# Editing a minibinder against cytosolic iron-sulfur assembly component 2A

The target is cytosolic iron-sulfur assembly component 2A.

Target sequence: MERVSGLLSWTLSRVLWLSGLFERGAARQPRIMEEKALEVYDLIRTIRDPEKPNTLEELEVVTESCVEVQEINEEDYLVIIRFTPTVPHCSLATLIGLCLRVKLQRCLPFKHKLEIYISEGTHSTEEDINKQINDKERVAAAMENPNLREIVEQCVLEPD

Starting binder sequence: SPFLDAVLPIIEEAYETLVMIAEMLGLDSPRVRELIRRIRDTIERAKREKEPYEKEMLQIFILELELELIAEIIREAQ

The predicted pose of the binder on its target:
């Protein structure tokens, strides 16, 4: 324990020192927003598609460019995600949107408001799907359904 | 960038040390495993990135994830 504690303290000091090397740059504010967008993307890219044995990144349902982070207020962020489902089925698009929301609500380490949209022109009912995905009461009701909850849990589960 | 190429191995060494610490402490929670995976994958992305600005952003992101992993190790070791 004492040897492990010393090693951890040394590593912390080294990581902090390295971080300081980068903080001297003049363009920190745009970098902060880009960094948060990368954090969001890193969380969602490994979500599994509900219908295929692939991740959302592998199927190009999500890309780095689909994530935007804006600062609303001090330490309060707006996360906007636009994704492109692999097939034109409303139920698949709704499931992917729910998986995105669940994963980010659980795992994103900063306070955020979340807006999730299907990319324009991908579905004939995109306005209805976007409303459903962004409706907090419908999201909560969907997660009370054991079958949907099971599907979402399997999709957002971190690979071993 | 010679600077970014020199710094990335040092960042990776810190990551390897944190993995060893987690193993020595027997920490295998889903949160620790997720952080380790994210750091590993981001290091590999940084190695392949040729654009200096993007490579710098990836390295900053790795360091933030390493700080998060350190905090998680401390919290779970209590």
């Amino acid at each position: 324990m004492e040897r492990v504690s010393g090693l951890l303290s040394w590593t912390l000091s080294r990581v902090l020192w390295l971080s300081g090397l980068f903080e001297r740059g003049a363009a920190r504010q745009p970098r902060i927003m880009e960094e948060k967008a990368l954090e969001v993307y890193d969380l969602i890219r490994t979500i599994r598609d509900p219908e295929k044995p692939n991740t959302l990144e592998e199927l190009e349902v999500v890309t780095e460019s689909c994530v935007e982070v804006q600062e609303i207020n001090e330490e309060d962020y707006l996360v906007i995600i636009r994704f492109t489902p692999t097939v034109p089925h409303c139920s698949l698009a709704t499931l992917i949107g729910l998986c995105l929301r669940v994963k980010l609500q659980r795992c994103l380490p900063f306070k955020h408001k979340l807006e999730i949209y299907i990319s324009e022109g991908t579905h004939s009912t995109e306005e209805d799907i976007n409303k459903q995905i962004n409706d907090k009461e419908r999201v909560a009701a969907a997660m009370e359904n054991p079958n949907l909850r099971e599907i979402v849990e399997q999709c957002v589960l971190e690979p071993d | 960038s010679p600077f970014l190429d020199a710094v990335l191995p040092i960042i990776e060494e810190a990551y390897e040390t944190l993995v060893m610490i987690a193993e020595m402490l027997g920490l295998d929670s889903p949160r620790v495993r997720e952080l380790i995976r994210r750091i590993r994958d981001t290091i590999e992305r940084a190695k392949r990135e040729k654009e200096p600005y993007e490579k710098e952003m990836l390295q900053i992101f790795i360091l933030e994830l390493e700080l998060e992993l350190i905090a998680e190790i401390i919290r779970e070791a209590q």

Every structure and outcome described here is computed rather than measured.

## 1. E64R

Is E64R favourable or unfavourable for binding?

Prediction: Neither; it looks neutral. Neither glutamate nor arginine at this position in binder helix 3 keeps a steady hold on the target. The starting design remains the template, the best design so far, on which each variant is built and against which it is judged.

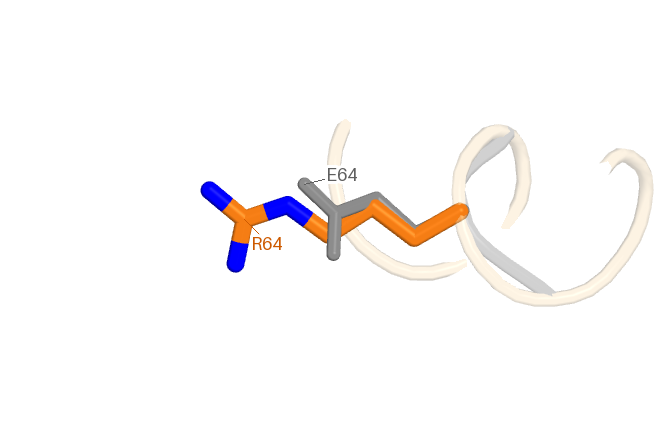
E64R, with no target residue near enough to draw; close-ups show old side chains in gray, new ones in orange and target residues in blue. Throughout, dashed lines are the polar contacts of just the one model drawn; the text goes by what most predictions agree on, which may be fewer bonds.

## 2. I60R

How would I60R change the binder's engagement with the target?

Prediction: It leaves engagement about the same. Ile60 in binder helix 3 rests against target Phe22. Arginine keeps that contact and adds a salt bridge to target Glu23, but the extra pairing brings no clear advantage.

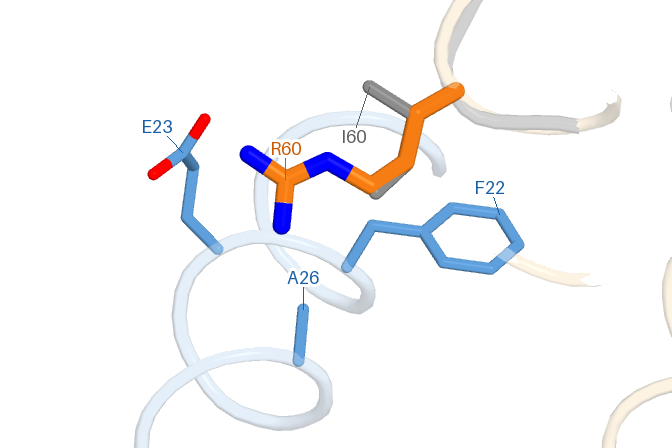
I60R beside target Phe22, Glu23 and Ala26.

## 3. E56M

Is the E56M variant going to bind the target worse?

Prediction: No, about equally. Both Glu56 and Met56 in binder helix 3 lie against target Phe22, so a more hydrophobic side chain seems to add little here.

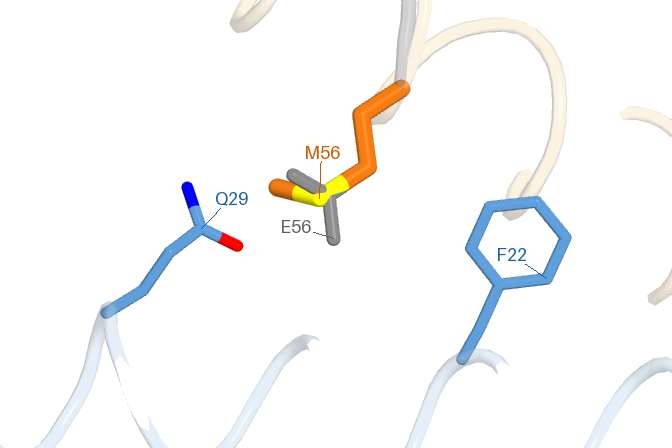
E56M with target Phe22 and Gln29.

## 4. I11Y

Is the I11Y variant a better binder than the template?

Prediction: No, it is a poorer binder. Ile11 in binder helix 1 only grazes target Leu18, and with tyrosine the binder cannot be placed reliably on the target. The ring may be too bulky for this spot, though there are no dependable new contacts to confirm that. Ile11 stays.

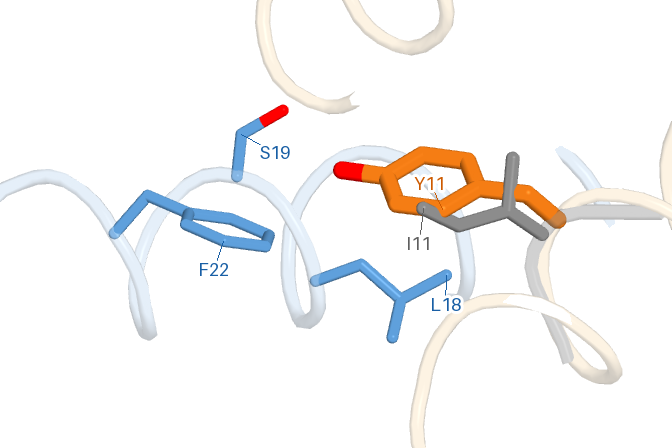
I11Y laid onto the template's pose, with target Leu18, Ser19 and Phe22.

## 5. R37H

Which tag fits the R37H variant: better, worse or tie?

Prediction: Tie. In this template, Arg37 in binder helix 2 has no lasting partner on the target, and histidine finds none either.

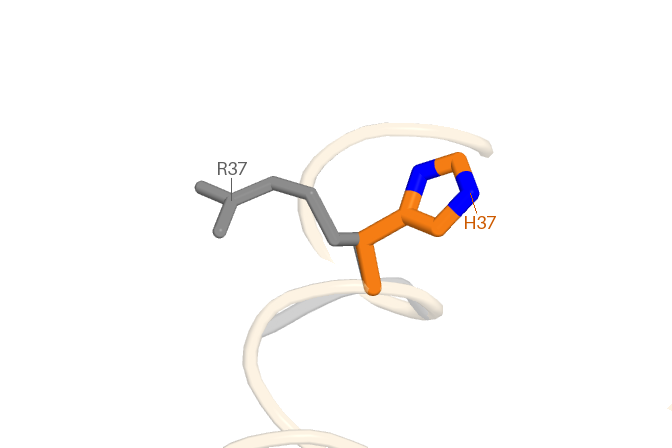
R37H, with no target residue close enough to be shown.

## 6. E54R

Does E54R weaken the interaction between binder and target?

Prediction: No, the interaction tightens. Glu54 in binder helix 3 makes no steady contact, whereas Arg54 forms a salt bridge with target Glu64. Offering a positive charge to this acid probably explains the gain. Elsewhere, binder Arg45 pairs with target Asp42, and binder Arg37 and Tyr53 meet target Pro159 and Arg31, respectively. E54R enters the template.

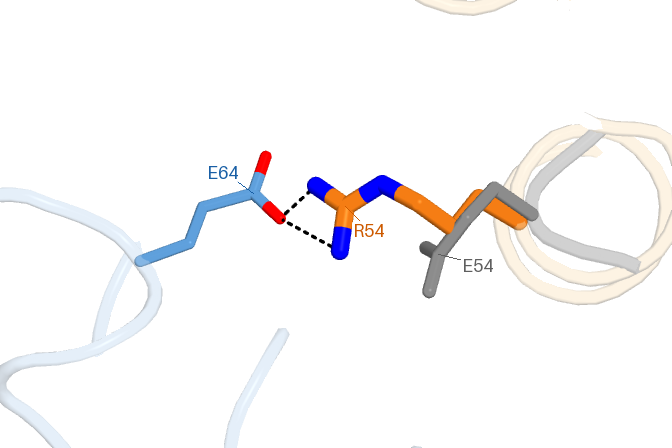
E54R and target Glu64.

## 7. L25R, E34P and I70Q

Are L25R, E34P and I70Q together favourable or unfavourable for binding?

Prediction: Strongly unfavourable. In the template, Leu25 in helix 1 touches target Val4, Glu34 in helix 2 lies against the like-charged target Glu158, and Ile70 in helix 3 nestles among target Leu8, Leu12 and Val15. The variant has no trustworthy bound arrangement.

Polar replacements may spoil the hydrophobic contacts, and proline may disrupt helix 2, but these effects cannot be separated. None of the edits is kept.

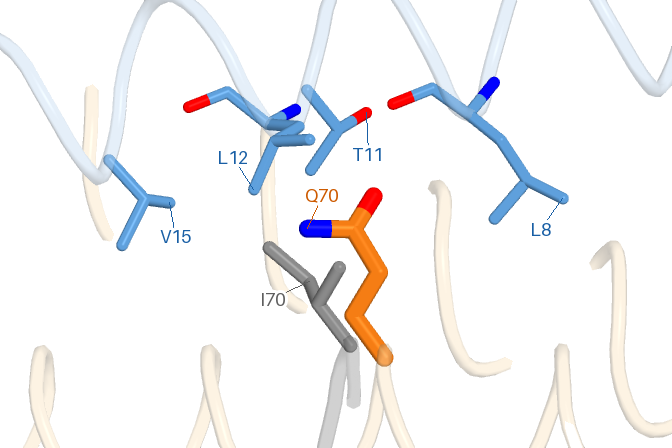
I70Q among target Leu8, Thr11, Leu12 and Val15.

## 8. R38I

What does R38I do to engagement with the target?

Prediction: Engagement is essentially unchanged. Arg38 in binder helix 2 forms a salt bridge with target Asp42; isoleucine instead touches target Leu43, Cys107 and Glu158. Nearby contacts also shift: binder Glu34 pairs with target Lys103, while binder Arg37 leaves target Pro159. Gains and losses may cancel, and the template keeps Arg38.

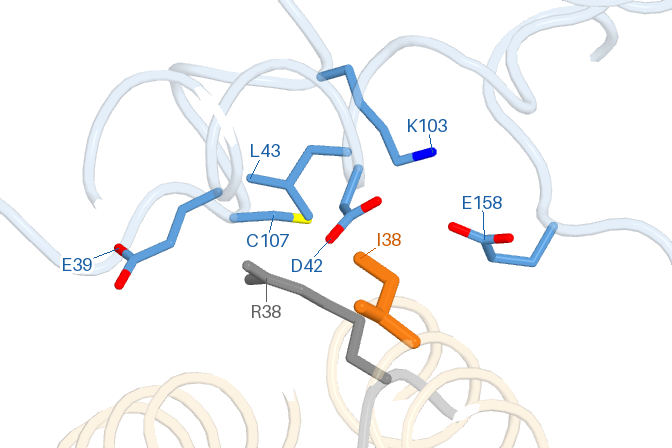
R38I with target Glu39, Asp42, Leu43, Lys103, Cys107 and Glu158.

## 9. E66L

Will the E66L variant bind worse than the template?

Prediction: No, about equally. Glu66 in binder helix 3 already leans on target Val15, presumably through its nonpolar stem, and leucine simply keeps the same partner.

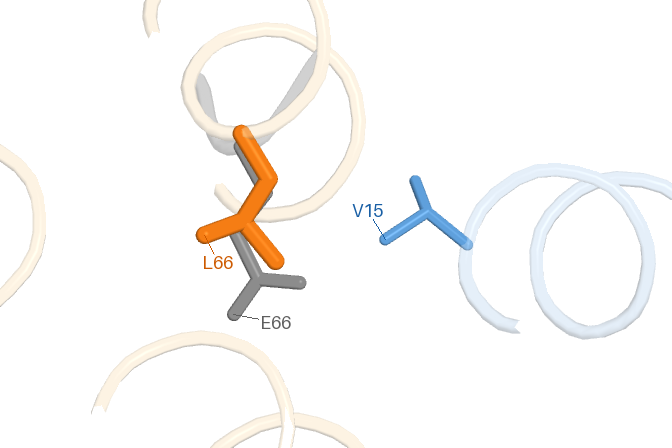
E66L next to target Val15.

## 10. I11V

Does I11V make a better binder than the template?

Prediction: No, they are on par. Like isoleucine, valine in binder helix 1 only brushes target Leu18. New contacts from binder Met57 to target Leu38 and binder Leu63 to target Val15 make no clear difference. Taken with I11Y, this suggests that position 11 accepts a smaller aliphatic residue more readily than a large ring.

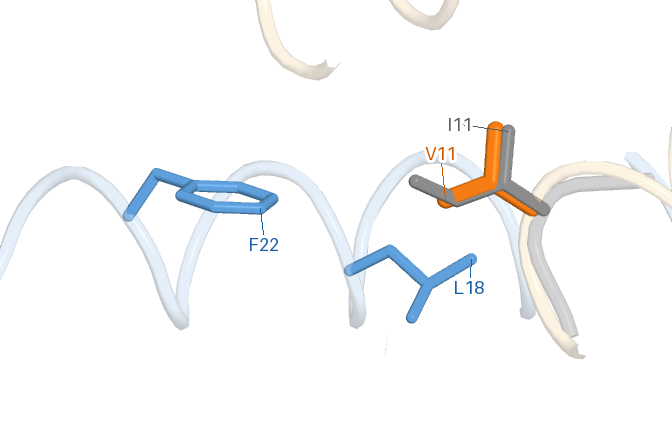
I11V near target Leu18 and Phe22.

## 11. L18A, E66D and I70Q

Is the variant with L18A, E66D and I70Q better, worse or tied?

Prediction: Worse, by a wide margin. In the template, Leu18 in helix 1 meets target Thr11, while in helix 3 Glu66 meets target Val15 and Ile70 covers target Leu8, Leu12 and Val15. The variant's placement is too uncertain to show what replaces these contacts.

Each edit shortens a side chain or makes it more polar, plausibly eroding the fit to this largely hydrophobic target helix. I70Q also appears in variant 7, which makes it a suspect without isolating it. The template is unchanged.

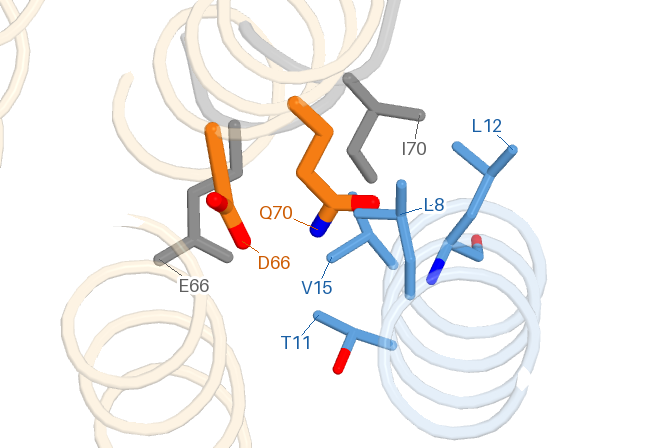
I70Q and E66D with target Leu8, Thr11, Leu12 and Val15.

## 12. I21V

Does I21V weaken the interaction?

Prediction: No, it is essentially unaffected. Ile21 in binder helix 1 reaches target Leu7 and Leu8, but the shorter valine reaches only Leu7. Added contacts from binder Leu63 and Ile70 to target Val15 and Thr11, respectively, may compensate.

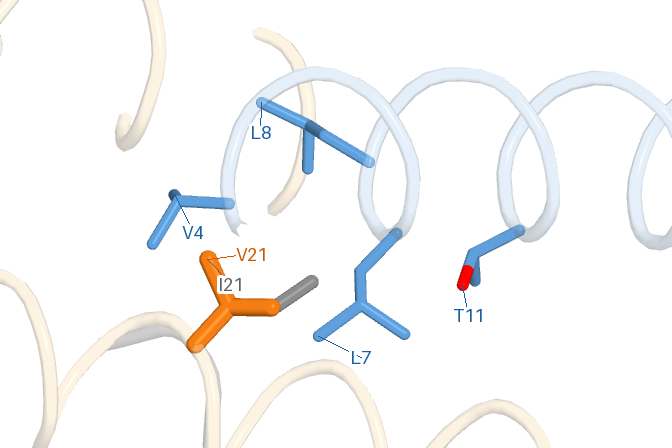
I21V with target Val4, Leu7, Leu8 and Thr11.

## 13. M24V

Would M24V be favourable or unfavourable for binding?

Prediction: Neither; it appears neutral. Met24 in binder helix 1 sits against target Val4, which valine scarcely reaches, while binder Leu63 gains contact with target Val15. The methionine contact seems dispensable.

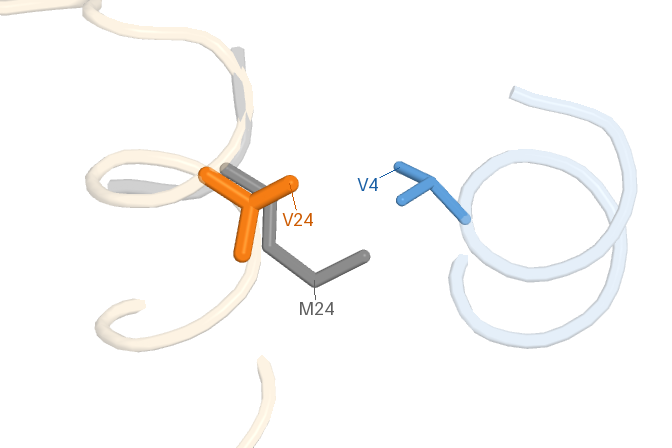
M24V beside target Val4.

## 14. T17H

How would T17H alter engagement with the target?

Prediction: It leaves engagement much as it is. Thr17 in binder helix 1 touches target Leu7, and histidine also reaches target Trp10. The contacts do not explain why this wider reach brings no benefit.

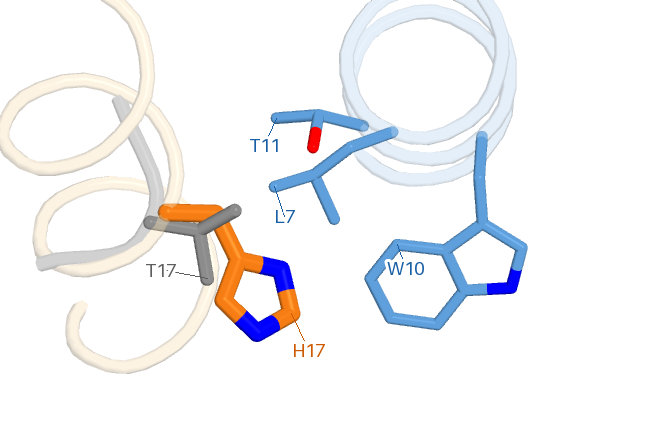
T17H with target Leu7, Trp10 and Thr11.

## 15. L58Y, I60R and E64R

Is the variant with L58Y, I60R and E64R going to bind worse?

Prediction: No, better. All three edits lie in binder helix 3. Tyr58 retains leucine's contact with target Leu38 and adds a hydrogen bond to target Glu64. Arg60 rests on target Phe22 as isoleucine does, but also hydrogen-bonds to its backbone and pairs with target Glu35, despite approaching the positive target Arg31. Binder Glu64 sits near the like-charged target Glu35, whereas Arg64 forms a salt bridge with target Glu39.

Helix 2 contacts shift too: binder Glu34 pairs with target Lys103, and binder Arg45 switches from target Asp42 to Glu57. A better match to the acidic surface is a likely explanation. I60R and E64R are each neutral in the starting design, but the template now differs and L58Y is not tried alone, so no single edit earns the credit. All three are carried forward.

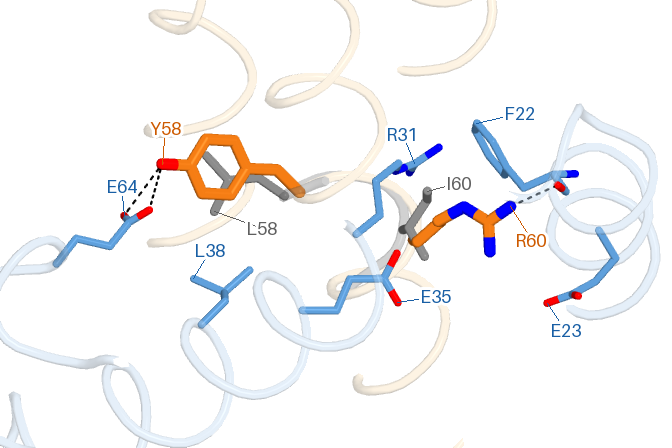
I60R and L58Y with target Phe22, Glu23, Arg31, Glu35, Leu38 and Glu64.

## 16. E68R

Is the E68R variant a better binder than the template?

Prediction: Yes, a far better one. Glu68 in binder helix 3 lies close to target Glu39, acid against acid. Arginine makes a salt bridge there, probably turning repulsion into attraction.

Binder Arg64 moves from target Glu39 to Glu35, binder Arg38 also pairs with target Glu39, and binder Arg37 hydrogen-bonds to target Thr46, although binder Leu63 loses target Val15. This wider network may contribute to the gain. E68R joins the template.

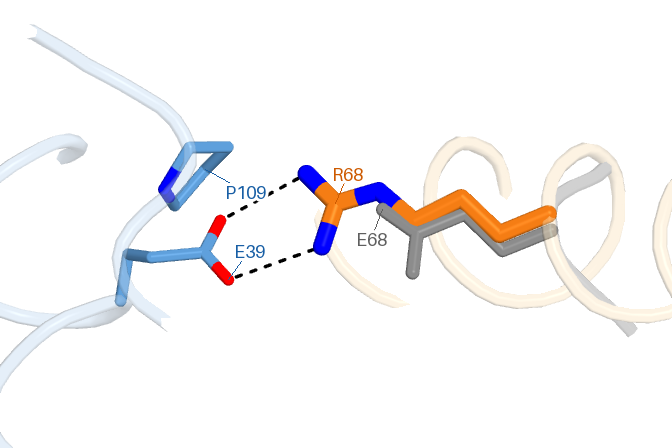
E68R with target Glu39 and Pro109.

## 17. Q59I

Should the Q59I variant be tagged better, worse or tie?

Prediction: Tie. Gln59 in binder helix 3 touches target Phe22, and so does isoleucine. As at position 56, extra hydrophobicity beside this ring offers no evident advantage.

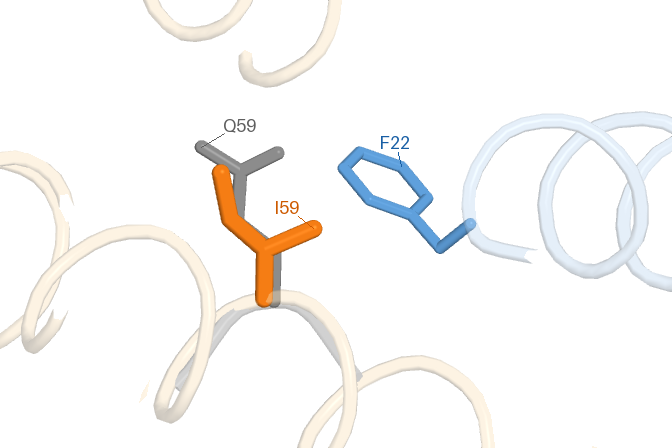
Q59I beside target Phe22.

## 18. E34M, Q59L and E66D

Do E34M, Q59L and E66D together weaken the interaction?

Prediction: Yes, they weaken it. Glu34 in binder helix 2 pairs with target Lys103 while lying against target Glu158. Methionine keeps the latter contact and removes the like-charge pairing, but forfeits the salt bridge. In binder helix 3, Leu59 and Asp66 retain their predecessors' contacts with target Phe22 and Val15.

Elsewhere, binder Ile10 loses target Arg14 and binder Arg37 loses its hydrogen bond to target Thr46, although binder Ile11 and Arg60 gain contacts. The lost polar links may matter, but no edit is isolated, and none is kept.

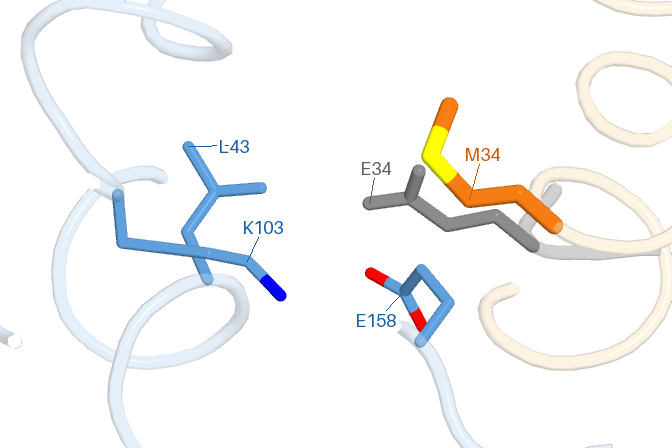
E34M with target Leu43, Lys103 and Glu158.

## The resulting design

The best design overall is variant 16, which carries E54R, L58Y, I60R, E64R and E68R. It is predicted to bind far better than the start, and its interface is modelled with confidence.

Final binder sequence: SPFLDAVLPIIEEAYETLVMIAEMLGLDSPRVRELIRRIRDTIERAKREKEPYRKEMYQRFILRLELRLIAEIIREAQ

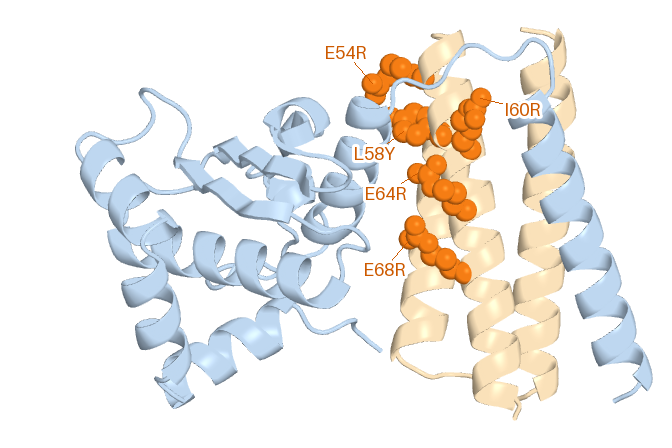
The whole final complex, with the target in pale blue, the binder in pale orange and side chains that differ from the start as orange spheres.

## What this target wants from a binder

The predictions favour hydrophobic cover along the target helix running from Val4 to Phe22. Binder Phe3, Leu4, Val7 and Leu63 gather around target Phe22, while binder Leu18, Ile21, Leu25, Leu67, Ile70 and Ile74 follow the rest of the helix. Making binder position 56, 59 or 66 more hydrophobic adds nothing evident.

They also favour positive charge facing target Glu35, Glu39 and Glu64. Arginine at binder positions 68 and 54 has the clearest support, since each helps as a single edit. Tyr58, Arg60 and Arg64 are supported as a group, next to binder Met57 and Phe61, which rest on target Leu38. An added salt bridge is no guarantee, as I60R alone shows.

The predictions argue against a bulky ring such as tyrosine at binder position 11. More tentatively, because the evidence comes from combined edits, they favour keeping sizeable hydrophobic residues at binder positions 18, 25 and 70, retaining binder Glu34 opposite target Lys103, and avoiding aspartate at position 66 and proline within helix 2.